# A nanobody interface on a Comamonas DUF4124 domain-containing protein

Target sequence: MSMNKALCIAAAVLAICHNASASNWESCDLKVQVRDRQSNRAELQTRVIEAKPQAQAECPQPGSALSFRPETEDYQSELPRRQWPSPGKTVNVRYRYLDGECKERGPCRIQHYSPVPR

Starting nanobody (VHH) sequence: QVQLQESGGGLVQPGGSLRLSCAASGFTFSNYWMSWVRQAPGEGREWVSVITATRGRTYYVDSVKGRFTIARDNVKNTLYLLMDSLKSDDTAVYYCAKLVLDGPRWTVDYWGQGTQVTVSS

Backbone model:
């Protein structure tokens, strides 16, 4: 059974794909300000200034607190701490997420936050 | 001040139906994922159902799929749980819950006081 990690091989089977639980990746373009006080060393603590959803994405609300572990723009690795934005700076962040089900725990969300240029 | 007030519980025979309601205030209801959670006597709390904010997508624990329906009315700031084909195992206090995302998990931010559902055979 199968193949549900199976990536749909796009060229040959475009029309028919048993894509169980397929949610799509969602994306928000955020503008955040790094808080002056950083009380959690594992995450960058910010306040959301602006949030622009792509399509119907659920974005953090402006004015709310947002803490995250910054990643490289391709979200393959964590951003080295020397590259973390400084307190007080305003930063553009790409927020990507995928909703799914985590068995006994119910719904869950995979999340990625990447500072991006301008 | 966040407030969640459940109602609609009661005593019902197996195979019966109930509709639970939860009146919400003190927050922008339509922005938050909402949930029903239940606690049977002597047991821990078990999530029952979740409804999302934007898309209204629903999730159910396997034991209630096909029997329970979660719904929300964002105009009246009210969450519902329609329970059909009730079984004795559904006997519990049912809580309305406002969810927040904590890491990859949706966790309870505020609980209501609960409403008792008793299914007696």

The site on this DUF4124 domain-containing protein comprised a loop bearing Gln56, Glu58, Cys59 and Gln61, and strands bearing Glu26 and much of the stretch from Tyr97 to Gln111. Both chains are numbered sequentially, without an antibody numbering scheme. All structures and changes in binding were computed, and none was checked by experiment.

In the starting model, the binder's Trp33 (CDR1) and the backbone of its Thr54 (CDR2) hydrogen-bonded to target Glu58. Binder Trp33, Val50, Tyr59 and Trp106 gathered around target Pro107, with framework Trp47 against the preceding target residues. CDR3 reached target Arg109 and Gln111 through side-chain packing and backbone hydrogen bonds. Each design was made from, and compared with, the best so far, termed the parent sequence.

## The CDR2 and CDR3 loops

The double mutation T54I/R105F was predicted to improve binding. Binder Arg105 in CDR3 had pressed against the target's own Arg105, bringing like charges together. Phenylalanine retained that contact without the charge and also reached target Cys102 and Cys108. In CDR2, Ile54 met target Glu58 as threonine had. Relief of repulsion was a plausible cause, although the mutations were not tested separately. Both were carried forward.

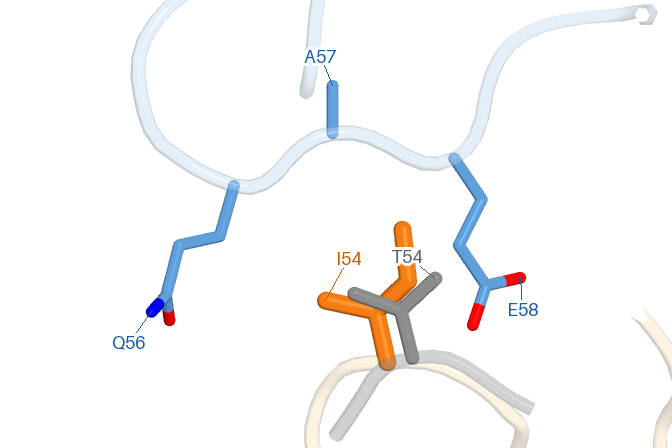
T54I beside target Gln56, Ala57 and Glu58, with the old side chain gray, the new one orange and target residues blue. In every panel, a dashed line is a polar contact in that particular model; some don't hold up in repeat predictions, and the text doesn't count them.

With L101T, in CDR3, predicted binding was much weaker. Binder Leu101 had rested against target Arg109 and Gln111, whose long side chains offer nonpolar surface beneath their polar tips. The shorter, more polar threonine may have covered this surface poorly, but the complex could not be modelled reliably. Leucine was retained.

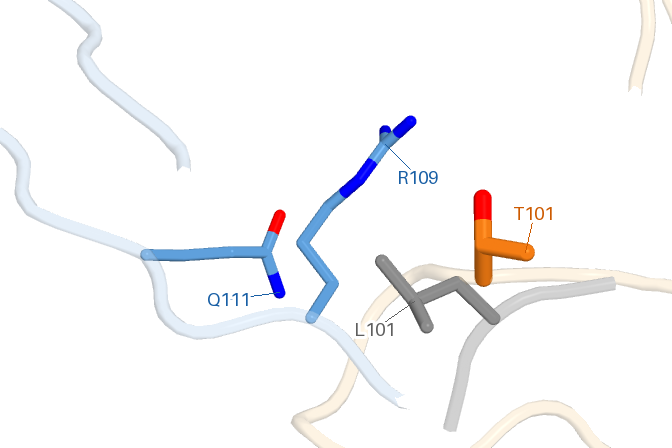
L101T with target Arg109 and Gln111.

R57K left predicted binding essentially unchanged. Neither arginine nor lysine at this CDR2 position made a persistent contact with the target, and the exchange preserved the positive charge. The parent sequence stayed as it was.

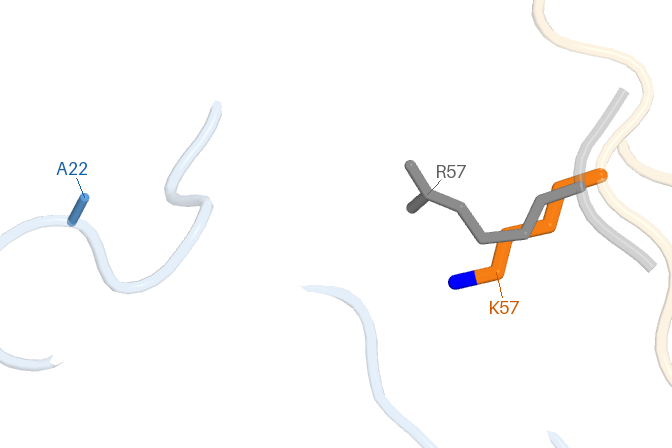
R57K with target Ala22.

The combination T52S/A53R/R57K/P104S gave stronger predicted binding. In CDR2, Arg53 kept alanine's backbone hydrogen bond to target Glu58, while also lying against that residue and bonding to the backbone of target Cys59. Binder Lys57 now formed a salt bridge with target Asp99, whereas Ser52, like threonine, only grazed target Glu58. In CDR3, Ser104 preserved proline's main-chain pairing with target Arg109 and added a side-chain hydrogen bond to the same backbone.

Elsewhere, binder Asn31 gained contact with target Gln61, while binder Trp33 and Ile54 lost their packing against target Pro107 and Glu58, respectively. The new polar contacts probably outweighed these losses, though this design could not apportion the credit. All four mutations entered the parent sequence.

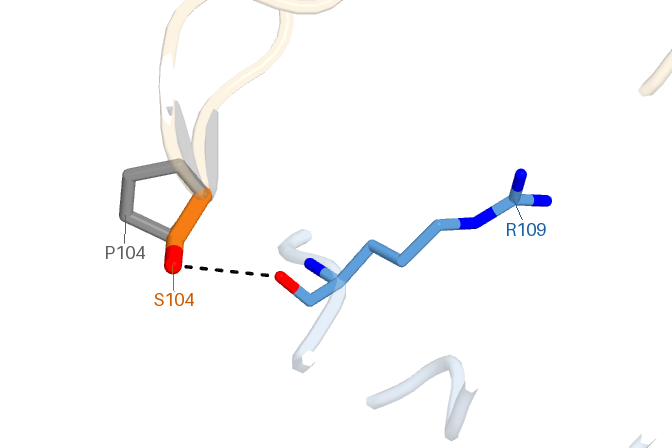
P104S with target Arg109.

## The target's strands and the middle of CDR2

Introduced into this new parent sequence, L101T was predicted to impair binding and was discarded. The model showed Thr101 without any lasting contact in place of leucine's packing against target Arg109 and Gln111. Binder Ser104 also lost its side-chain bond to target Arg109, and binder Trp33 traded packing on target Glu58 for Pro107. This supported the inference that threonine lacked the reach for this surface.

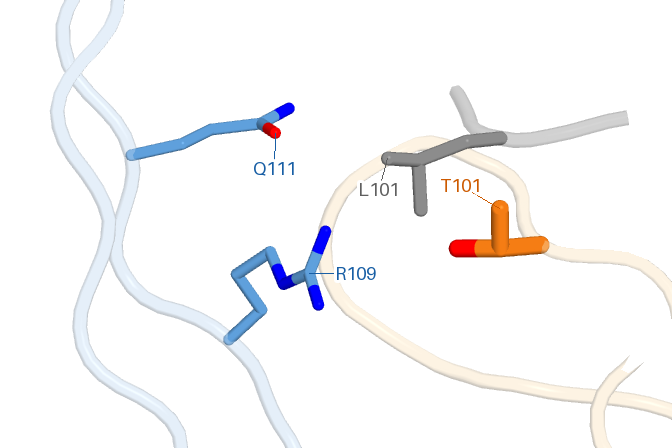
L101T shown against target Arg109 and Gln111.

Y59N, in CDR2, made predicted binding much weaker. The tyrosine had lain against target Pro107, a common and favorable pairing of an aromatic ring with proline. Asparagine instead hydrogen-bonded to target Glu101, and the salt bridge from binder Lys57 to target Asp99 disappeared, as did the packing of binder Trp33 on target Glu58. The new hydrogen bond apparently could not compensate, and tyrosine was kept.

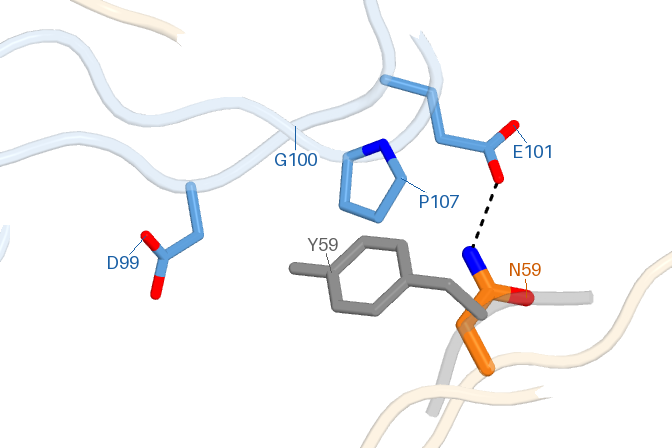
Y59N with target Asp99, Gly100, Glu101 and Pro107.

The CDR3 pair L101G/G103E was predicted to impair binding severely and was not adopted. In the parent sequence, Leu101 covered target Arg109 and Gln111, and the backbone of binder Gly103 bonded to the latter. No dependable arrangement emerged for the variant. Removal of the leucine side chain or loss of glycine's conformational freedom at position 103 could each have contributed.

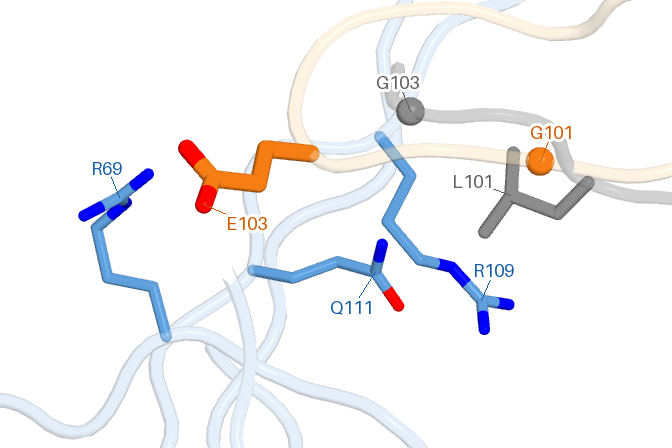
L101G/G103E with target Arg69, Arg109 and Gln111.

Predicted binding was stronger with R55G. This CDR2 arginine had formed a salt bridge with target Glu26 and leaned on target Gln56, whereas glycine made no consistent contact. The contacts therefore did not explain the gain, although glycine may have allowed the loop a more comfortable backbone conformation. Gly55 became part of the parent sequence.

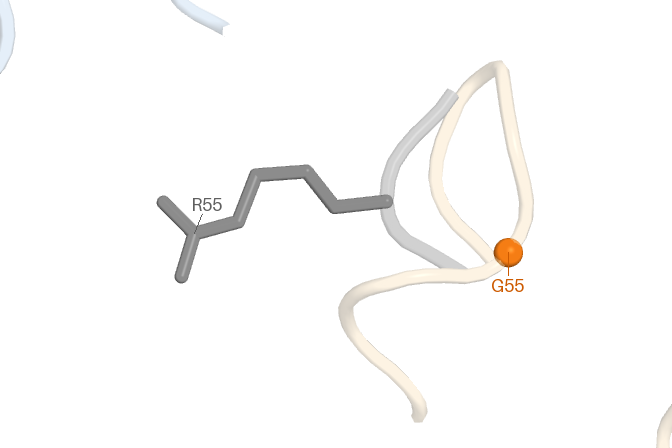
R55G, with the old binder laid onto the new pose and no target residue close enough to be drawn.

N31Y/S52W/L101V/F105Y, spanning all three CDRs, led to much weaker predicted binding. Binder Asn31 had hydrogen-bonded to target Gln61, and binder Ser52 had lightly touched target Glu58. The binder's Leu101 and Phe105 had both packed against the target's strands. The variant could not be placed with confidence, so crowding by the larger aromatic residues could not be distinguished from the shortening of Leu101. None of the mutations was kept.

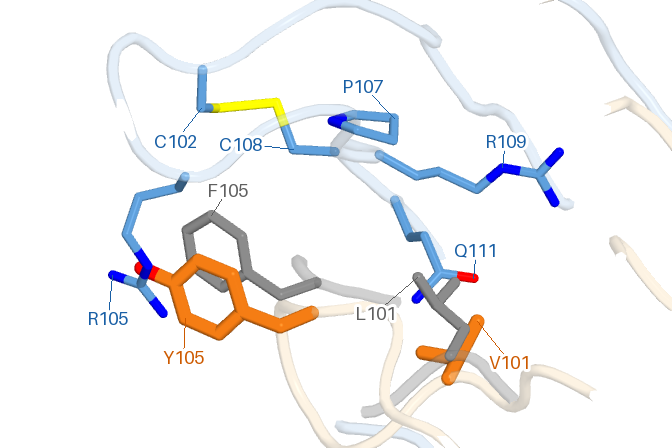
L101V/F105Y laid onto the earlier design's pose, with target Cys102, Arg105, Pro107, Cys108, Arg109 and Gln111.

## Around target Glu58 and Arg109

The CDR2 reversion R53A weakened predicted binding. Alanine only brushed target Glu58, giving up arginine's packing there and its hydrogen bonds to target Glu58 and Cys59. Binder Trp33 also lost its hold on Glu58, although binder Ser52 and Ile54 gained contacts with it, and binder Leu101 parted from target Gln111. This isolated change indicated that Arg53 contributed in its own right, perhaps by seating the binder against the target loop. It remained in the parent sequence.

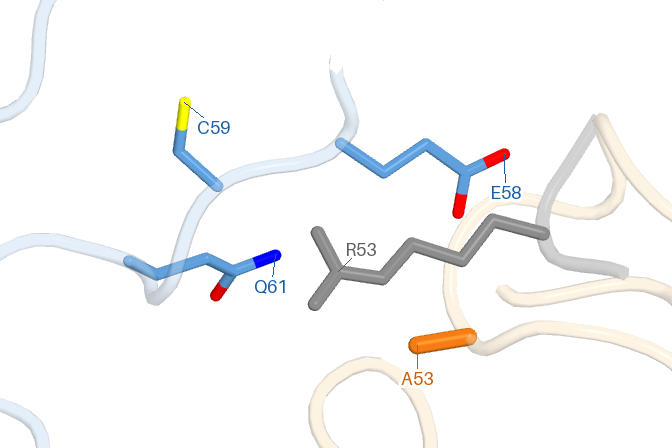
R53A with target Glu58, Cys59 and Gln61.

For W33Q/R53H/S104Y/W106N, predicted binding was much weaker. The binder shifted, and its Gln33 reproduced none of tryptophan's contacts with target Glu58 and Asp99. Binder His53 retained only the backbone bond to Glu58. In CDR3, Tyr104 kept the main-chain pairing with target Arg109 and touched target Ile110, but lacked serine's side-chain bond. Binder Asn106 bonded to the backbone of target Pro107 in place of tryptophan's packing on Pro107 and Arg109. Removing both tryptophans was plausibly costly, though no mutation was isolated, and the design was set aside.

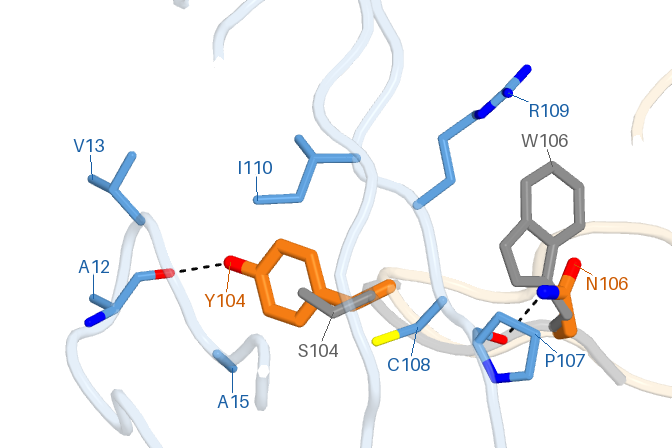
S104Y/W106N, with the old binder laid onto the new pose and target residues including Pro107, Cys108, Arg109 and Ile110.

I54L/L101Q/G103A/S104K was predicted to impair binding greatly. In an altered pose, binder Leu54 engaged target Glu58, where isoleucine had merely skimmed target Gln56. Binder Gln101 hydrogen-bonded to target Gln111 and the Arg109 backbone, but kept leucine's packing only on Arg109. Binder Ala103 lost glycine's bond to target Gln111, Lys104 kept only the main-chain pairing with target Arg109, and Trp33 separated from target Glu58. Added hydrogen bonds, which must compete with water, seemingly did not repay these losses. The parent sequence was unchanged.

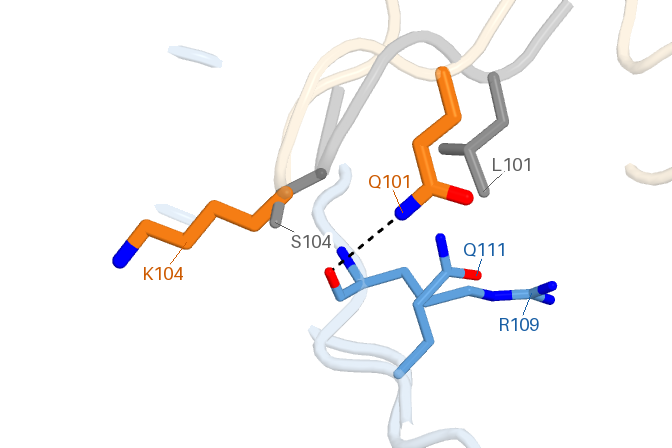
L101Q/S104K with target Arg109 and Gln111.

## Target Pro107 and its neighbors

Y59L/W106F resulted in much weaker predicted binding and was not carried forward. Both smaller side chains still met target Pro107. Binder Phe106 also kept contact with target Arg109, reached target Cys108 and gained a main-chain bond to Pro107. Elsewhere, binder Lys57 lost a salt bridge with target Glu26, and binder Leu101 lost contact with target Gln111. The local contacts did not account for so large a decline, which may have reflected these indirect losses or a poorer fit of the smaller residues.

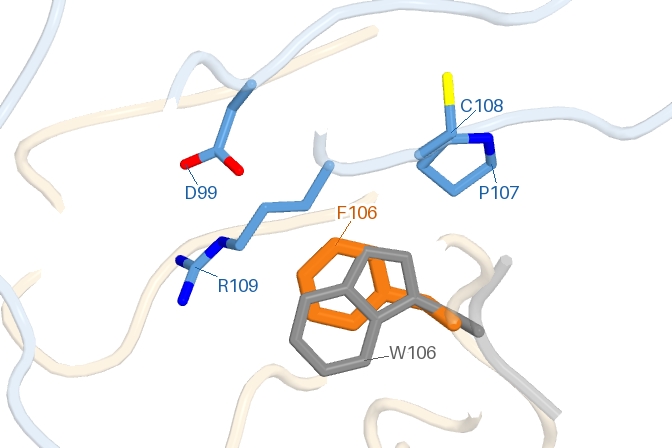
W106F with target Asp99, Pro107, Cys108 and Arg109.

F105Q made no appreciable difference to predicted binding. Glutamine at this CDR3 position stayed against target Arg105 but no longer reached target Cys102 or Cys108. Binder Arg53 gained a salt bridge with target Glu58, while binder Ser104 lost its side-chain bond to target Arg109. The aromatic ring thus appeared dispensable, suggesting that any benefit of the earlier R105F lay mainly in removing a positive charge. The parent sequence kept Phe105.

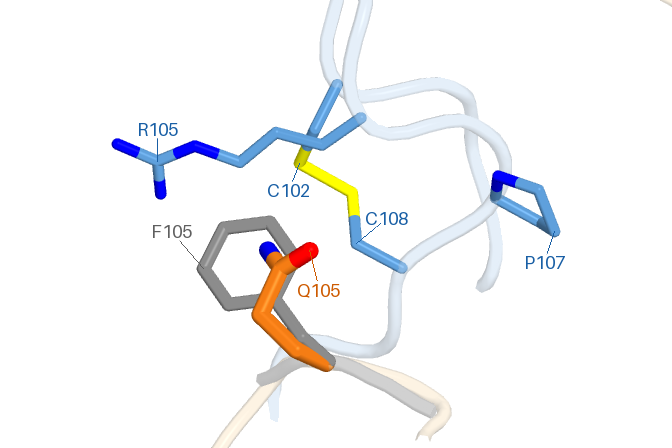
F105Q with target Cys102, Arg105, Pro107 and Cys108.

Predicted binding was weaker with Y59R, which was not retained. Arginine left target Pro107 to bond with the backbone of target Asp99 and lie against Gly100, and binder Asn31 lost its packing on target Gln61. As with asparagine, a polar contact seemed an inadequate substitute for the tyrosine ring, although the penalty here was smaller.

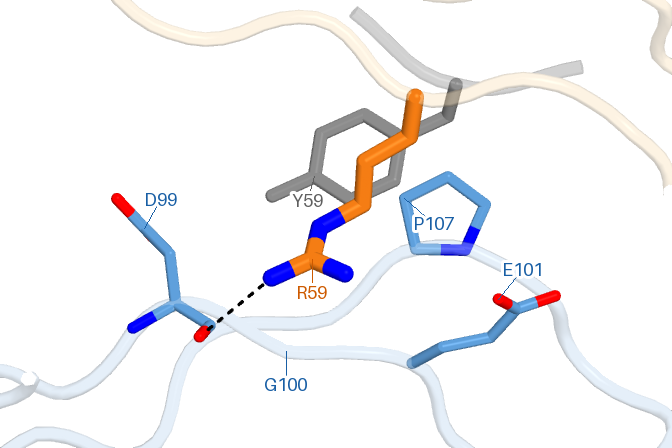
Y59R with target Asp99, Gly100, Glu101 and Pro107.

L101P was predicted to impair binding. Proline, whose side chain folds back onto the backbone, maintained neither of leucine's contacts with target Arg109 and Gln111. New packing of binder Trp33 on target Pro107 and binder Trp106 on target Cys108 did not offset this. Nonpolar character without leucine's reach therefore appeared insufficient, and Leu101 stayed.

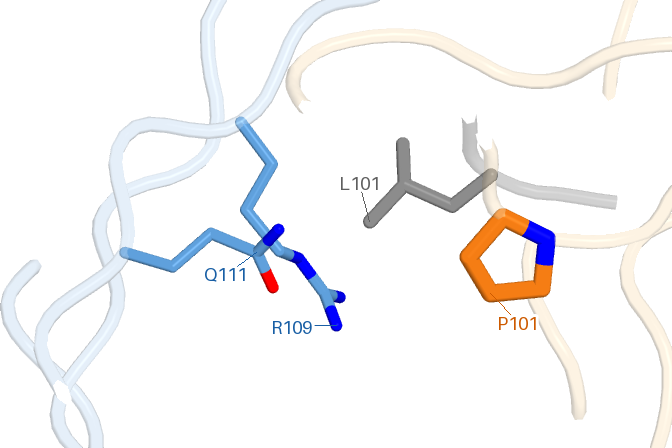
L101P with target Arg109 and Gln111.

With N31P/S52T/Y59R/F105Y, predicted binding was much weaker. The replaced residues had contacted, in order, target Gln61, Glu58 (marginally), Pro107 and the patch of Cys102, Arg105 and Cys108. No trustworthy model of the new contacts was obtained. Y59R had been unfavorable alone and probably contributed, but the roles of the other mutations were unresolved. The design was not adopted.

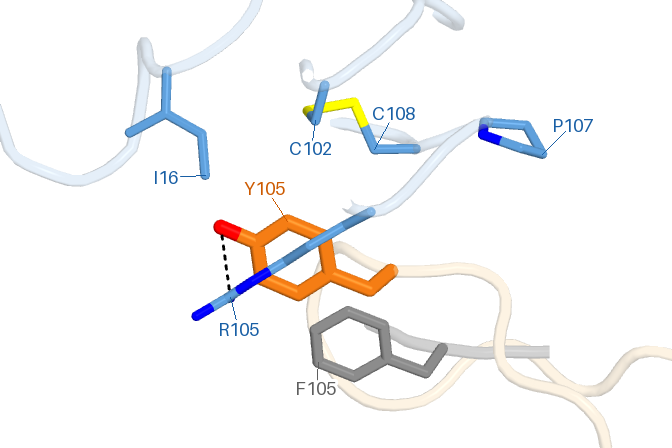
F105Y with target Ile16, Cys102, Arg105, Pro107 and Cys108.

## The interface as a whole

The best design overall carried T52S/A53R/T54I/R55G/R57K/P104S/R105F. Its predicted binding was much stronger than that of the starting nanobody, and its interface was modelled with confidence.

Final sequence: QVQLQESGGGLVQPGGSLRLSCAASGFTFSNYWMSWVRQAPGEGREWVSVISRIGGKTYYVDSVKGRFTIARDNVKNTLYLLMDSLKSDDTAVYYCAKLVLDGSFWTVDYWGQGTQVTVSS

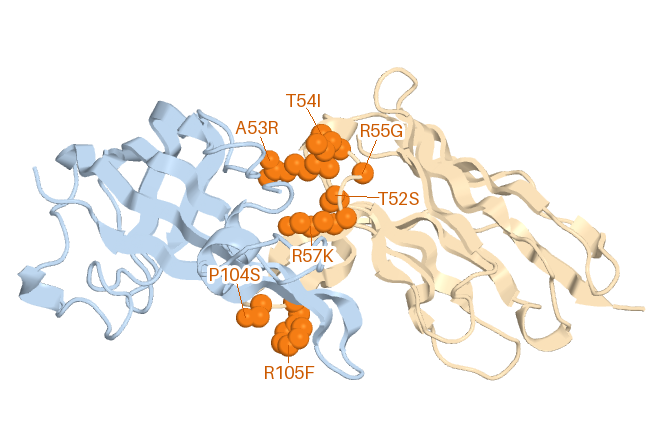
The final complex, with the target pale blue, the binder pale orange and side chains that differ from the start as orange spheres.

Along the target's strands, the predictions favored large nonpolar and aromatic side chains. The clearest cases were binder Leu101 across target Arg109 and Gln111, and binder Tyr59 on target Pro107. The binder's Trp47, Val50 and Trp106 completed the packing around that proline, although none was tested alone. Small residues at binder positions 103 and 104, glycine and serine, accompanied hydrogen bonding to target Gln111 and the Arg109 backbone.

Near the target's acidic residues, the favored design used Arg53 to engage target Glu58 and the Cys59 backbone, supported by binder Trp33 on Glu58 and binder Asn31 on target Gln61. Its Lys57 bridged target Glu26 and Asp99, although R57K alone had been neutral. Positive charge was not uniformly helpful: glycine was preferred to a salt-bridging arginine at binder position 55, and at position 105, opposite target Arg105, uncharged phenylalanine and glutamine served about equally well.

The predictions argued against shortening binder Leu101, trading the ring of Tyr59 for a polar contact, or truncating Arg53. On the less direct evidence of combined mutations, they also disfavored a positive charge at binder position 105 and the replacement of Trp33 or Trp106.